# A nanobody against a VOC domain-containing protein

The nanobody covered a patch of a Bacillaceae VOC domain-containing protein formed mainly by the end of a helix and the loop after it, where nonpolar side chains lay beside exposed backbone. All structures and binding effects described here were predicted from computer models rather than measured.

Target: MAFKIELFVIDLHQSIHFYQEILGCSLMKQGENSALFKNEDTFLLLTGESILDEDHYFKKRNLANKGVGVELILSVDDVNDHYEQITKVALGVIESPIKHQSWGATDFRVIDPDGYYIRLTSKG

Starting nanobody: EVQLVESGGGLVQPGGSLTLSCAASGFTFSDYHMAWYRQAPGKKRELVAGILVNGGPVYMDSVKGRFTISRDNAKNSVYLQMNSLRAEDTAVYYCAAVPPRDYGISLDLYYWGQGTLVTVSS

The two are predicted to dock like this:
Amino acid sequence: MAFKIELFVIDLHQSIHFYQEILGCSLMKQGENSALFKNEDTFLLLTGESILDEDHYFKKRNLANKGVGVELILSVDDVNDHYEQITKVALGVIESPIKHQSWGATDFRVIDPDGYYIRLTSKG
Amino acid sequence: EVQLVESGGGLVQPGGSLTLSCAASGFTFSDYHMAWYRQAPGKKRELVAGILVNGGPVYMDSVKGRFTISRDNAKNSVYLQMNSLRAEDTAVYYCAAVPPRDYGISLDLYYWGQGTLVTVSS
């Protein structure tokens, strides 16, 4: 049993730039209306929301509230290095600054172009 | 109209201190991340410090421990306390406002002040 996460996005090219260049995710395949990222054994599919017709479940639920109640967690090798690089080029994506947690993890939080919430955290 | 007005720049000796202020108008200040950037002659504009809507500060390594950013939402103002100043801190300092829901990829989309000059010289 495996998970693949699909995110519906307003501007596919902007979202590809965010995940590839800002977060450092690995683009595996790009189609006309989609992009597939693979990092280790996980998959993230970005899909342009323009393919959704007016009767689609997500259209009816108002896409302005994307990802409510969901947090994407990205474990990275060097969370401090990621934080420094992202703050230098894209301060506006930072929702919560880097913090050393009492249980030993170090994390920070960003918001993607569509409002999806992401925590970048140390491995281990 | 959005306006950001910096003040507090000047000439100071190495090891000295300055407080920069930025007064903001034309937007809902409490909804914006605020930041200080600086630009030295012949160099690109670089982030110095940011302060998130929740009050959380962000600092570049070169100023961490020496500079303190703060905001006062009641006065629509952001401040940069600069201590232990060095010659390398000489630059024009710019106040910036990060529009809400600008998912942060381009500095061209930020609102900018006109800048205040800080000179650190013997």

Numbering ran sequentially along each chain, not by an antibody scheme. Initially, binder L47, V58 and M60 met target T87, K88 and L91 on the helix, while binder H33 and L52 reached the stretch from target G92 to P97. Each mutant was made from the incumbent, the best design so far.

## L52->F/D102->N/Y110->M

Binder L52 in CDR2 rested against target I94 and P97. In CDR3, D102 grazed target G92 and Y110 hydrogen-bonded to its backbone. Together, the replacements were expected to leave affinity about intact. F52 added target L91, but binder V58 lost it, and neither N102 nor M110 made steady contact. Gains and losses may have cancelled, and the incumbent stayed.

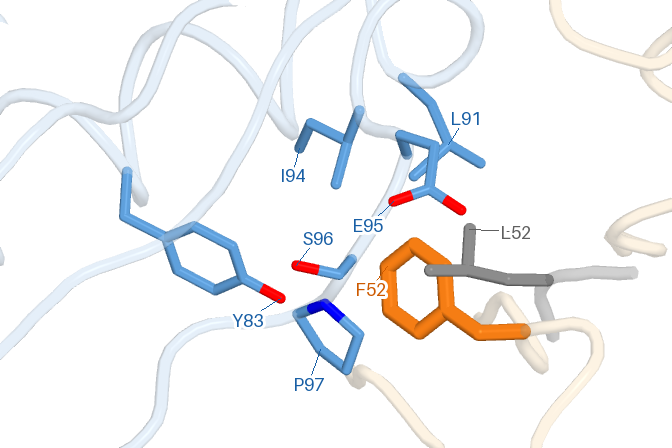
L52->F near target L91, I94 and P97, with the old side chain gray, the new one orange and target residues blue. Each close-up shows one of several predicted models, with close polar atoms joined by dashes; the text follows the consensus of the predictions, so the two can differ.

## A35->E/P57->F/Y103->I

Binder A35 in CDR1 brushed target L91, P57 in CDR2 brushed target Y83 and P97, and Y103 in CDR3 lay against target P113. The interface after these replacements was plausibly far less stable. No reliable pose emerged. A buried glutamate may have been costly, but no replacement was isolated.

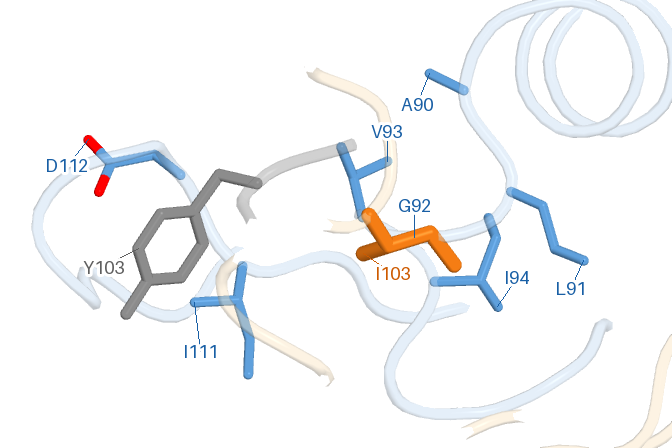
Y103->I overlaid on the earlier pose, near target A90, V93 and I111.

## H33->S/A35->Y/G50->I

Binder H33 in CDR1 contacted target G92 and hydrogen-bonded to the backbone of target I94, while binder A35 and G50 (CDR2) skimmed target L91. With these replacements, binding would probably be severely compromised. The nanobody could not be placed confidently, perhaps because two larger side chains left too little room for the target leucine.

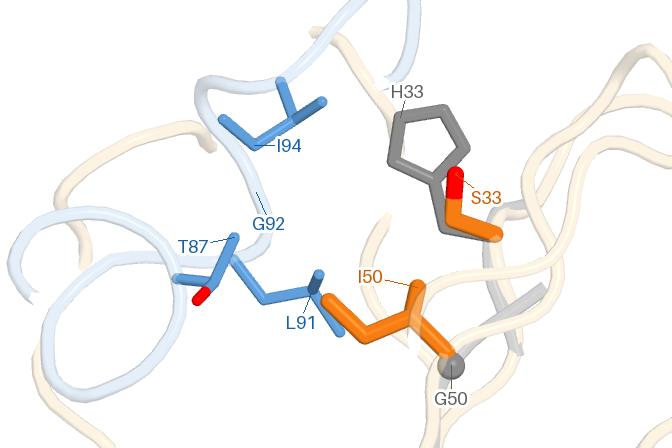
H33->S/G50->I overlaid on the earlier pose, near target L91, G92 and I94.

## G104->I

Binder G104 in CDR3 lightly touched target V89 through V93. The predicted affinity conferred by G104->I exceeded that of the incumbent, and the replacement was kept. I104 only grazed target G92, so contacts did not explain the gain. Replacing flexible glycine may have restrained the loop.

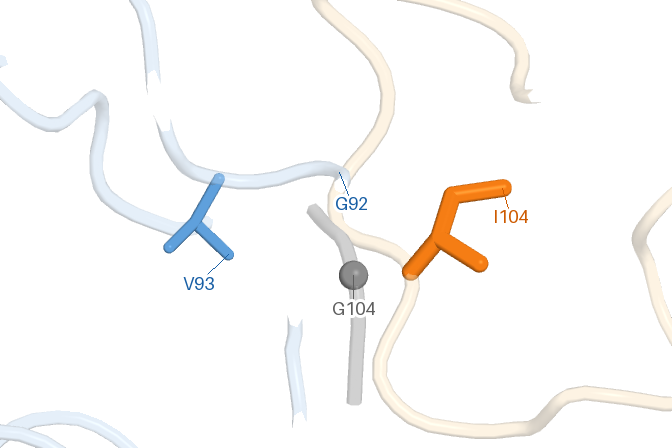
G104->I beside target G92 and V93.

## R101->Y

Binder R101 in CDR3 had no lasting target contact. When R101->Y was introduced, modelled binding improved, and this mutant became the incumbent. Y101 formed a backbone-to-backbone hydrogen bond with target G92 and lay against target E95 and I111. Binder N54 gained a hydrogen bond to the target E95 backbone, and binder Y103 gained one to target H17 and met target I22. The ring probably helped seat the surrounding loops.

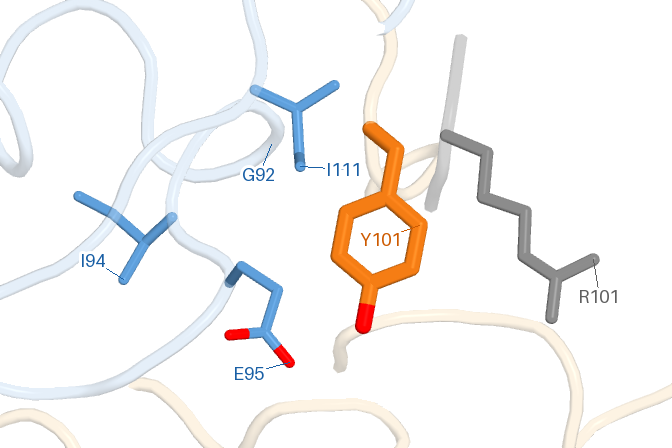
R101->Y beside target G92, E95 and I111.

## L52->D

Binder L52 now covered target I94, S96 and P97. L52->D was expected to lower affinity sharply. No dependable pose was found. Aspartate is costly to strip of water, and this largely nonpolar patch probably offered little in return.

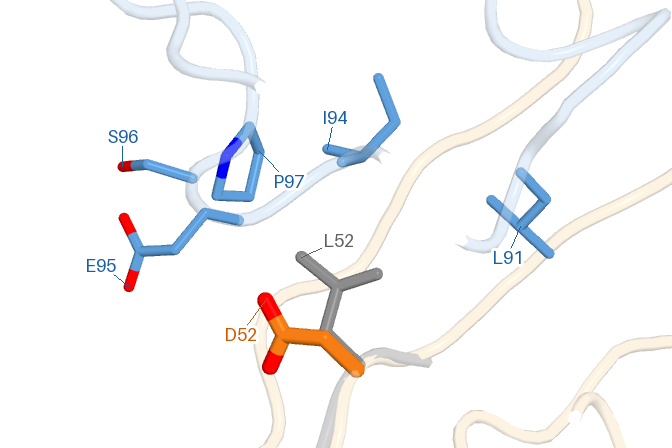
L52->D overlaid on the earlier pose, near target I94, S96 and P97.

## P100->N

Binder P100 in CDR3 made only glancing contact with target G92. The interface after P100->N was plausibly much less stable. N100 met target E95 and hydrogen-bonded to its backbone, but the pose shifted. CDR2 gained contacts with target L91 and P97, whereas binder H33, L47 and L52 lost target G92, T87 and S96, respectively. The new contacts apparently did not repay the displacement.

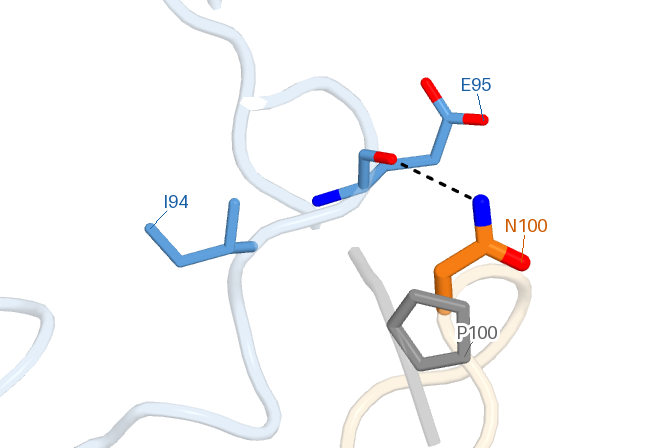
P100->N near target I94 and E95, with the old binder overlaid on the new pose.

## I104->V

Binder I104 now skimmed target V89 and A90. With I104->V, binding would probably be almost untouched. Valine kept those light contacts, although binder I105 lost target V89. Either branched side chain may have restrained the loop adequately, and isoleucine was retained.

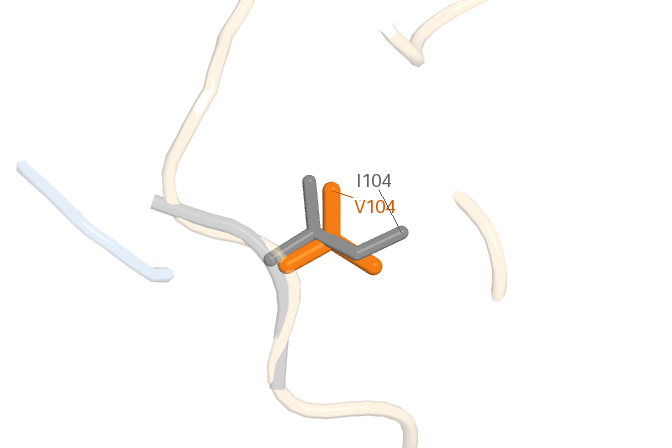
I104->V, with no target residue near enough to draw.

## H33->V

Binder H33 still touched target G92 and bonded to the target I94 backbone. The computed affinity conferred by H33->V roughly equalled that of the incumbent, which stayed. Both contacts disappeared, as did the hydrogen bond from binder N54, but binder V33 and L47 now met target L91. Nonpolar packing seemingly compensated.

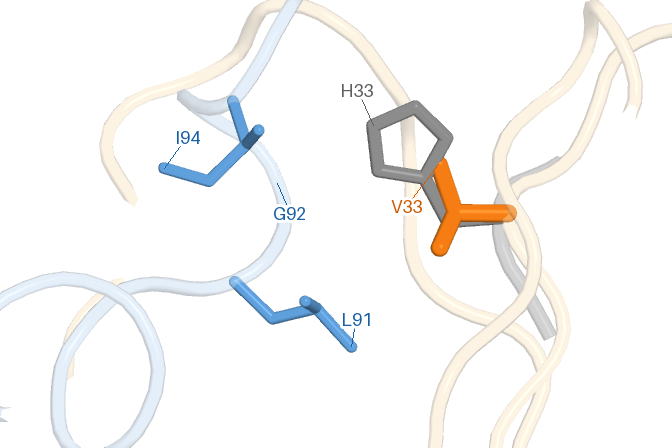
H33->V beside target L91, G92 and I94.

## P100->G

Binder P100 brushed target G92. When P100->G was introduced, predicted binding was essentially unchanged, and proline stayed. Glycine kept the light contact, binder D102 gained a backbone-to-backbone hydrogen bond with target G92, and binder V58 lost target L91. Proline's rigidity thus seemed dispensable, suggesting that asparagine's side chain had caused the earlier loss.

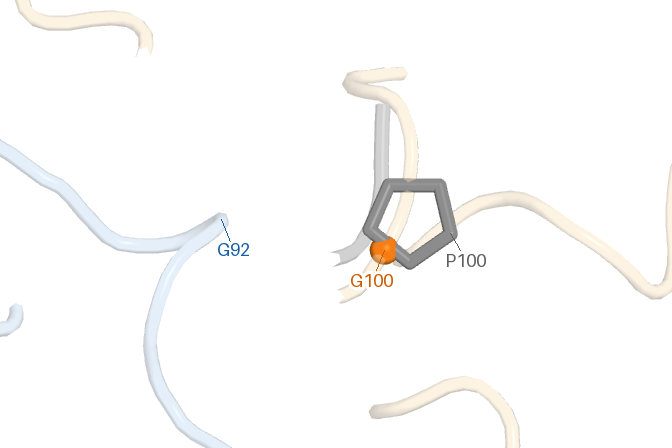
P100->G beside target G92.

## D102->N/S106->N/L107->R

In CDR3, D102 grazed target G92 and V93, while binder S106 and L107 had no steady partners. These replacements were expected to raise affinity, and all were carried forward. N102 kept the same light contacts, N106 made no lasting one, and R107 just reached target K88. Contacts did not explain the gain. A more positive loop may have helped, but no single replacement could be credited.

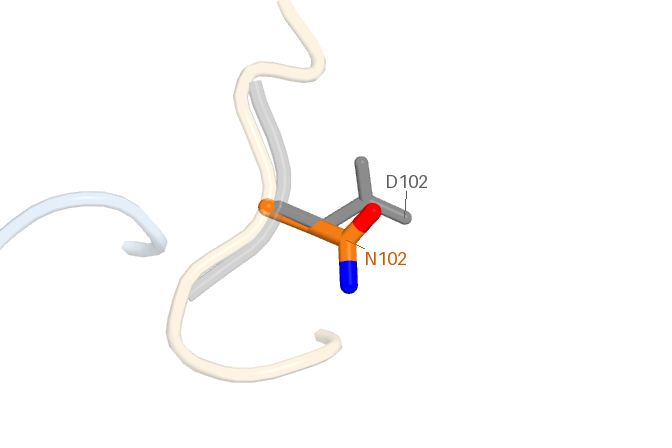
D102->N, with no target residue within drawing range.

## V98->Y

Binder V98 in CDR3 sat against target L91. The interface after V98->Y was plausibly far less stable. No convincing pose remained, probably because the ring was too large for the space beside the leucine.

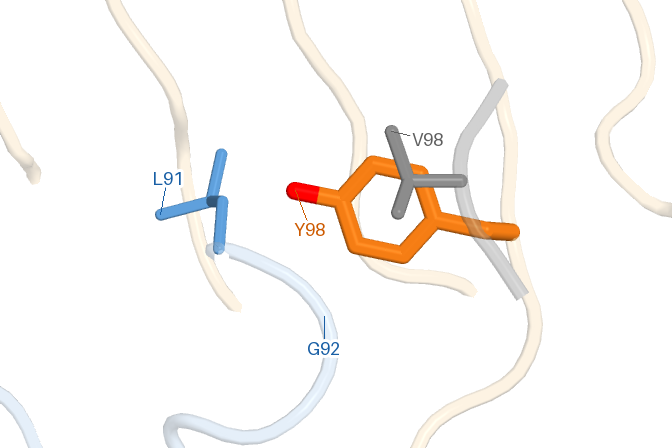
V98->Y beside target L91 and G92.

## Y101->R

Binder Y101 bonded to the target G92 backbone and lay against target E95 and I111. If arginine were restored, binding would probably be badly compromised. R101 kept the hydrogen bond and target I111 but lost target E95. Binder Y103 also lost target I22 and A90, and binder I105 lost target V89, again suggesting that tyrosine organized the wider loop.

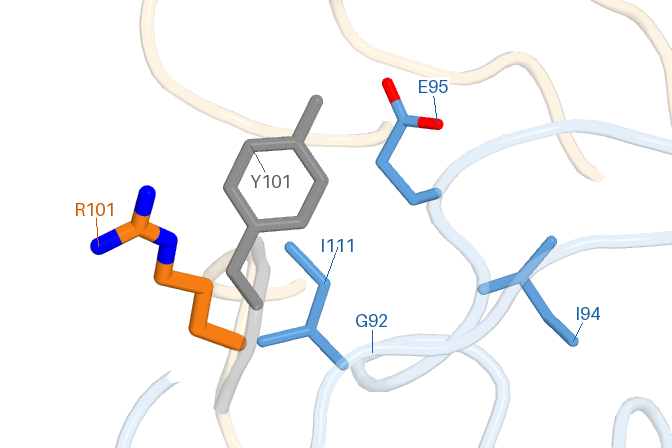
Y101->R beside target G92, E95 and I111.

## L52->H

Binder L52 still covered target I94, S96 and P97. The predicted affinity conferred by L52->H trailed far behind that of the incumbent. No trustworthy pose emerged. Since aspartate had also fared badly, while the larger phenylalanine had been tolerated alongside other replacements, polarity was a likelier cause than size.

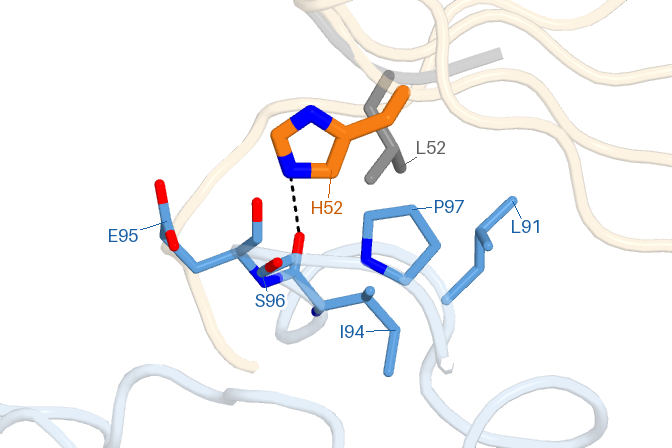
L52->H beside target I94, S96 and P97.

## A35->N

Binder A35 lightly touched target L91. When A35->N was introduced, modelled binding was greatly weakened. The nanobody had no reliable placement, as with the combinations containing glutamate or tyrosine here. All three residues were larger than alanine, which pointed to crowding.

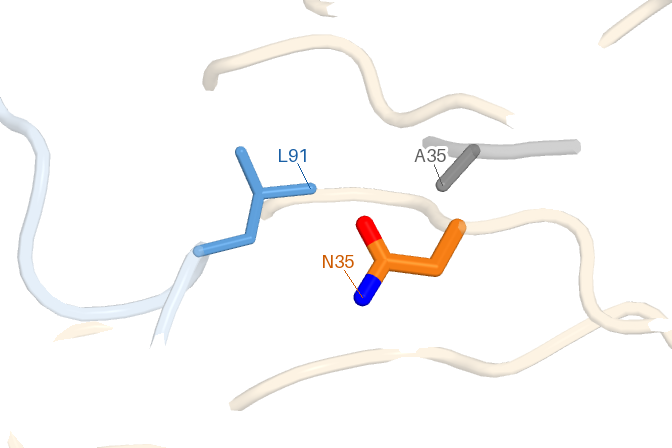
A35->N beside target L91.

## H33->R/I104->F/I105->Y

Binder H33 engaged target G92 and I94. In CDR3, I104 skimmed target V89 and A90, and I105 rested on target V89. These replacements were expected to lower affinity steeply. No credible pose was obtained. Added bulk around the helix end may have prevented seating, although the individual effects could not be separated.

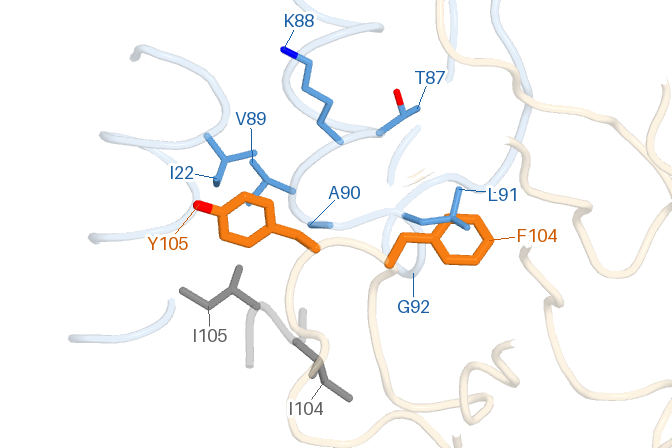
I104->F/I105->Y overlaid on the earlier pose, near target I22, V89 and A90.

## The final design

The best design carried R101->Y/D102->N/G104->I/S106->N/L107->R, all in CDR3. Its interface was modelled with confidence, and its predicted binding was far better than that of the starting nanobody.

Final nanobody: EVQLVESGGGLVQPGGSLTLSCAASGFTFSDYHMAWYRQAPGKKRELVAGILVNGGPVYMDSVKGRFTISRDNAKNSVYLQMNSLRAEDTAVYYCAAVPPYNYIINRDLYYWGQGTLVTVSS

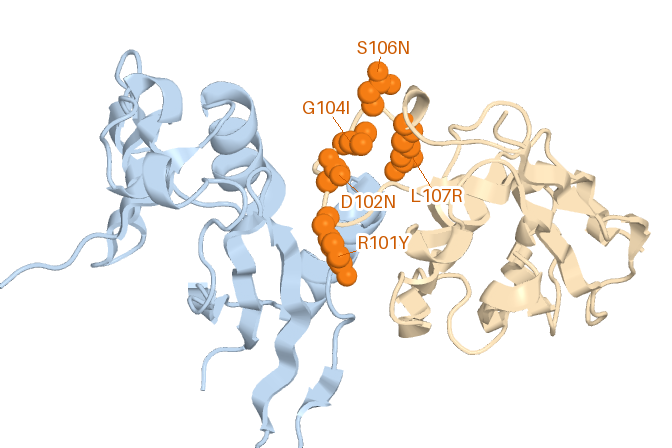
The final complex, with the target pale blue, the binder pale orange and the side chains changed from the start as orange spheres.

## What this target wants from a binder

The predictions favored a close nonpolar fit around target L91, with valines at binder positions 58 and 98 and a small alanine at 35. Target I94 and P97 called for a hydrophobic residue at binder position 52. Binder H33 and N54 hydrogen-bonded to exposed target backbone, although valine at 33 served about as well.

In CDR3, the predictions favored tyrosine at 101, against target E95 and I111, and isoleucine or valine at 104. Binder Y103 spanned a patch including target H17, F18, I22 and P113, and binder I105 covered target V89, though neither was varied alone. Binder N102, N106 and R107 were favored only as a set.

The models argued against polar residues at binder position 52, larger ones at 35, tyrosine at 98, asparagine at 100 and arginine at 101. Even a position with only a light contact could leave little apparent room to grow.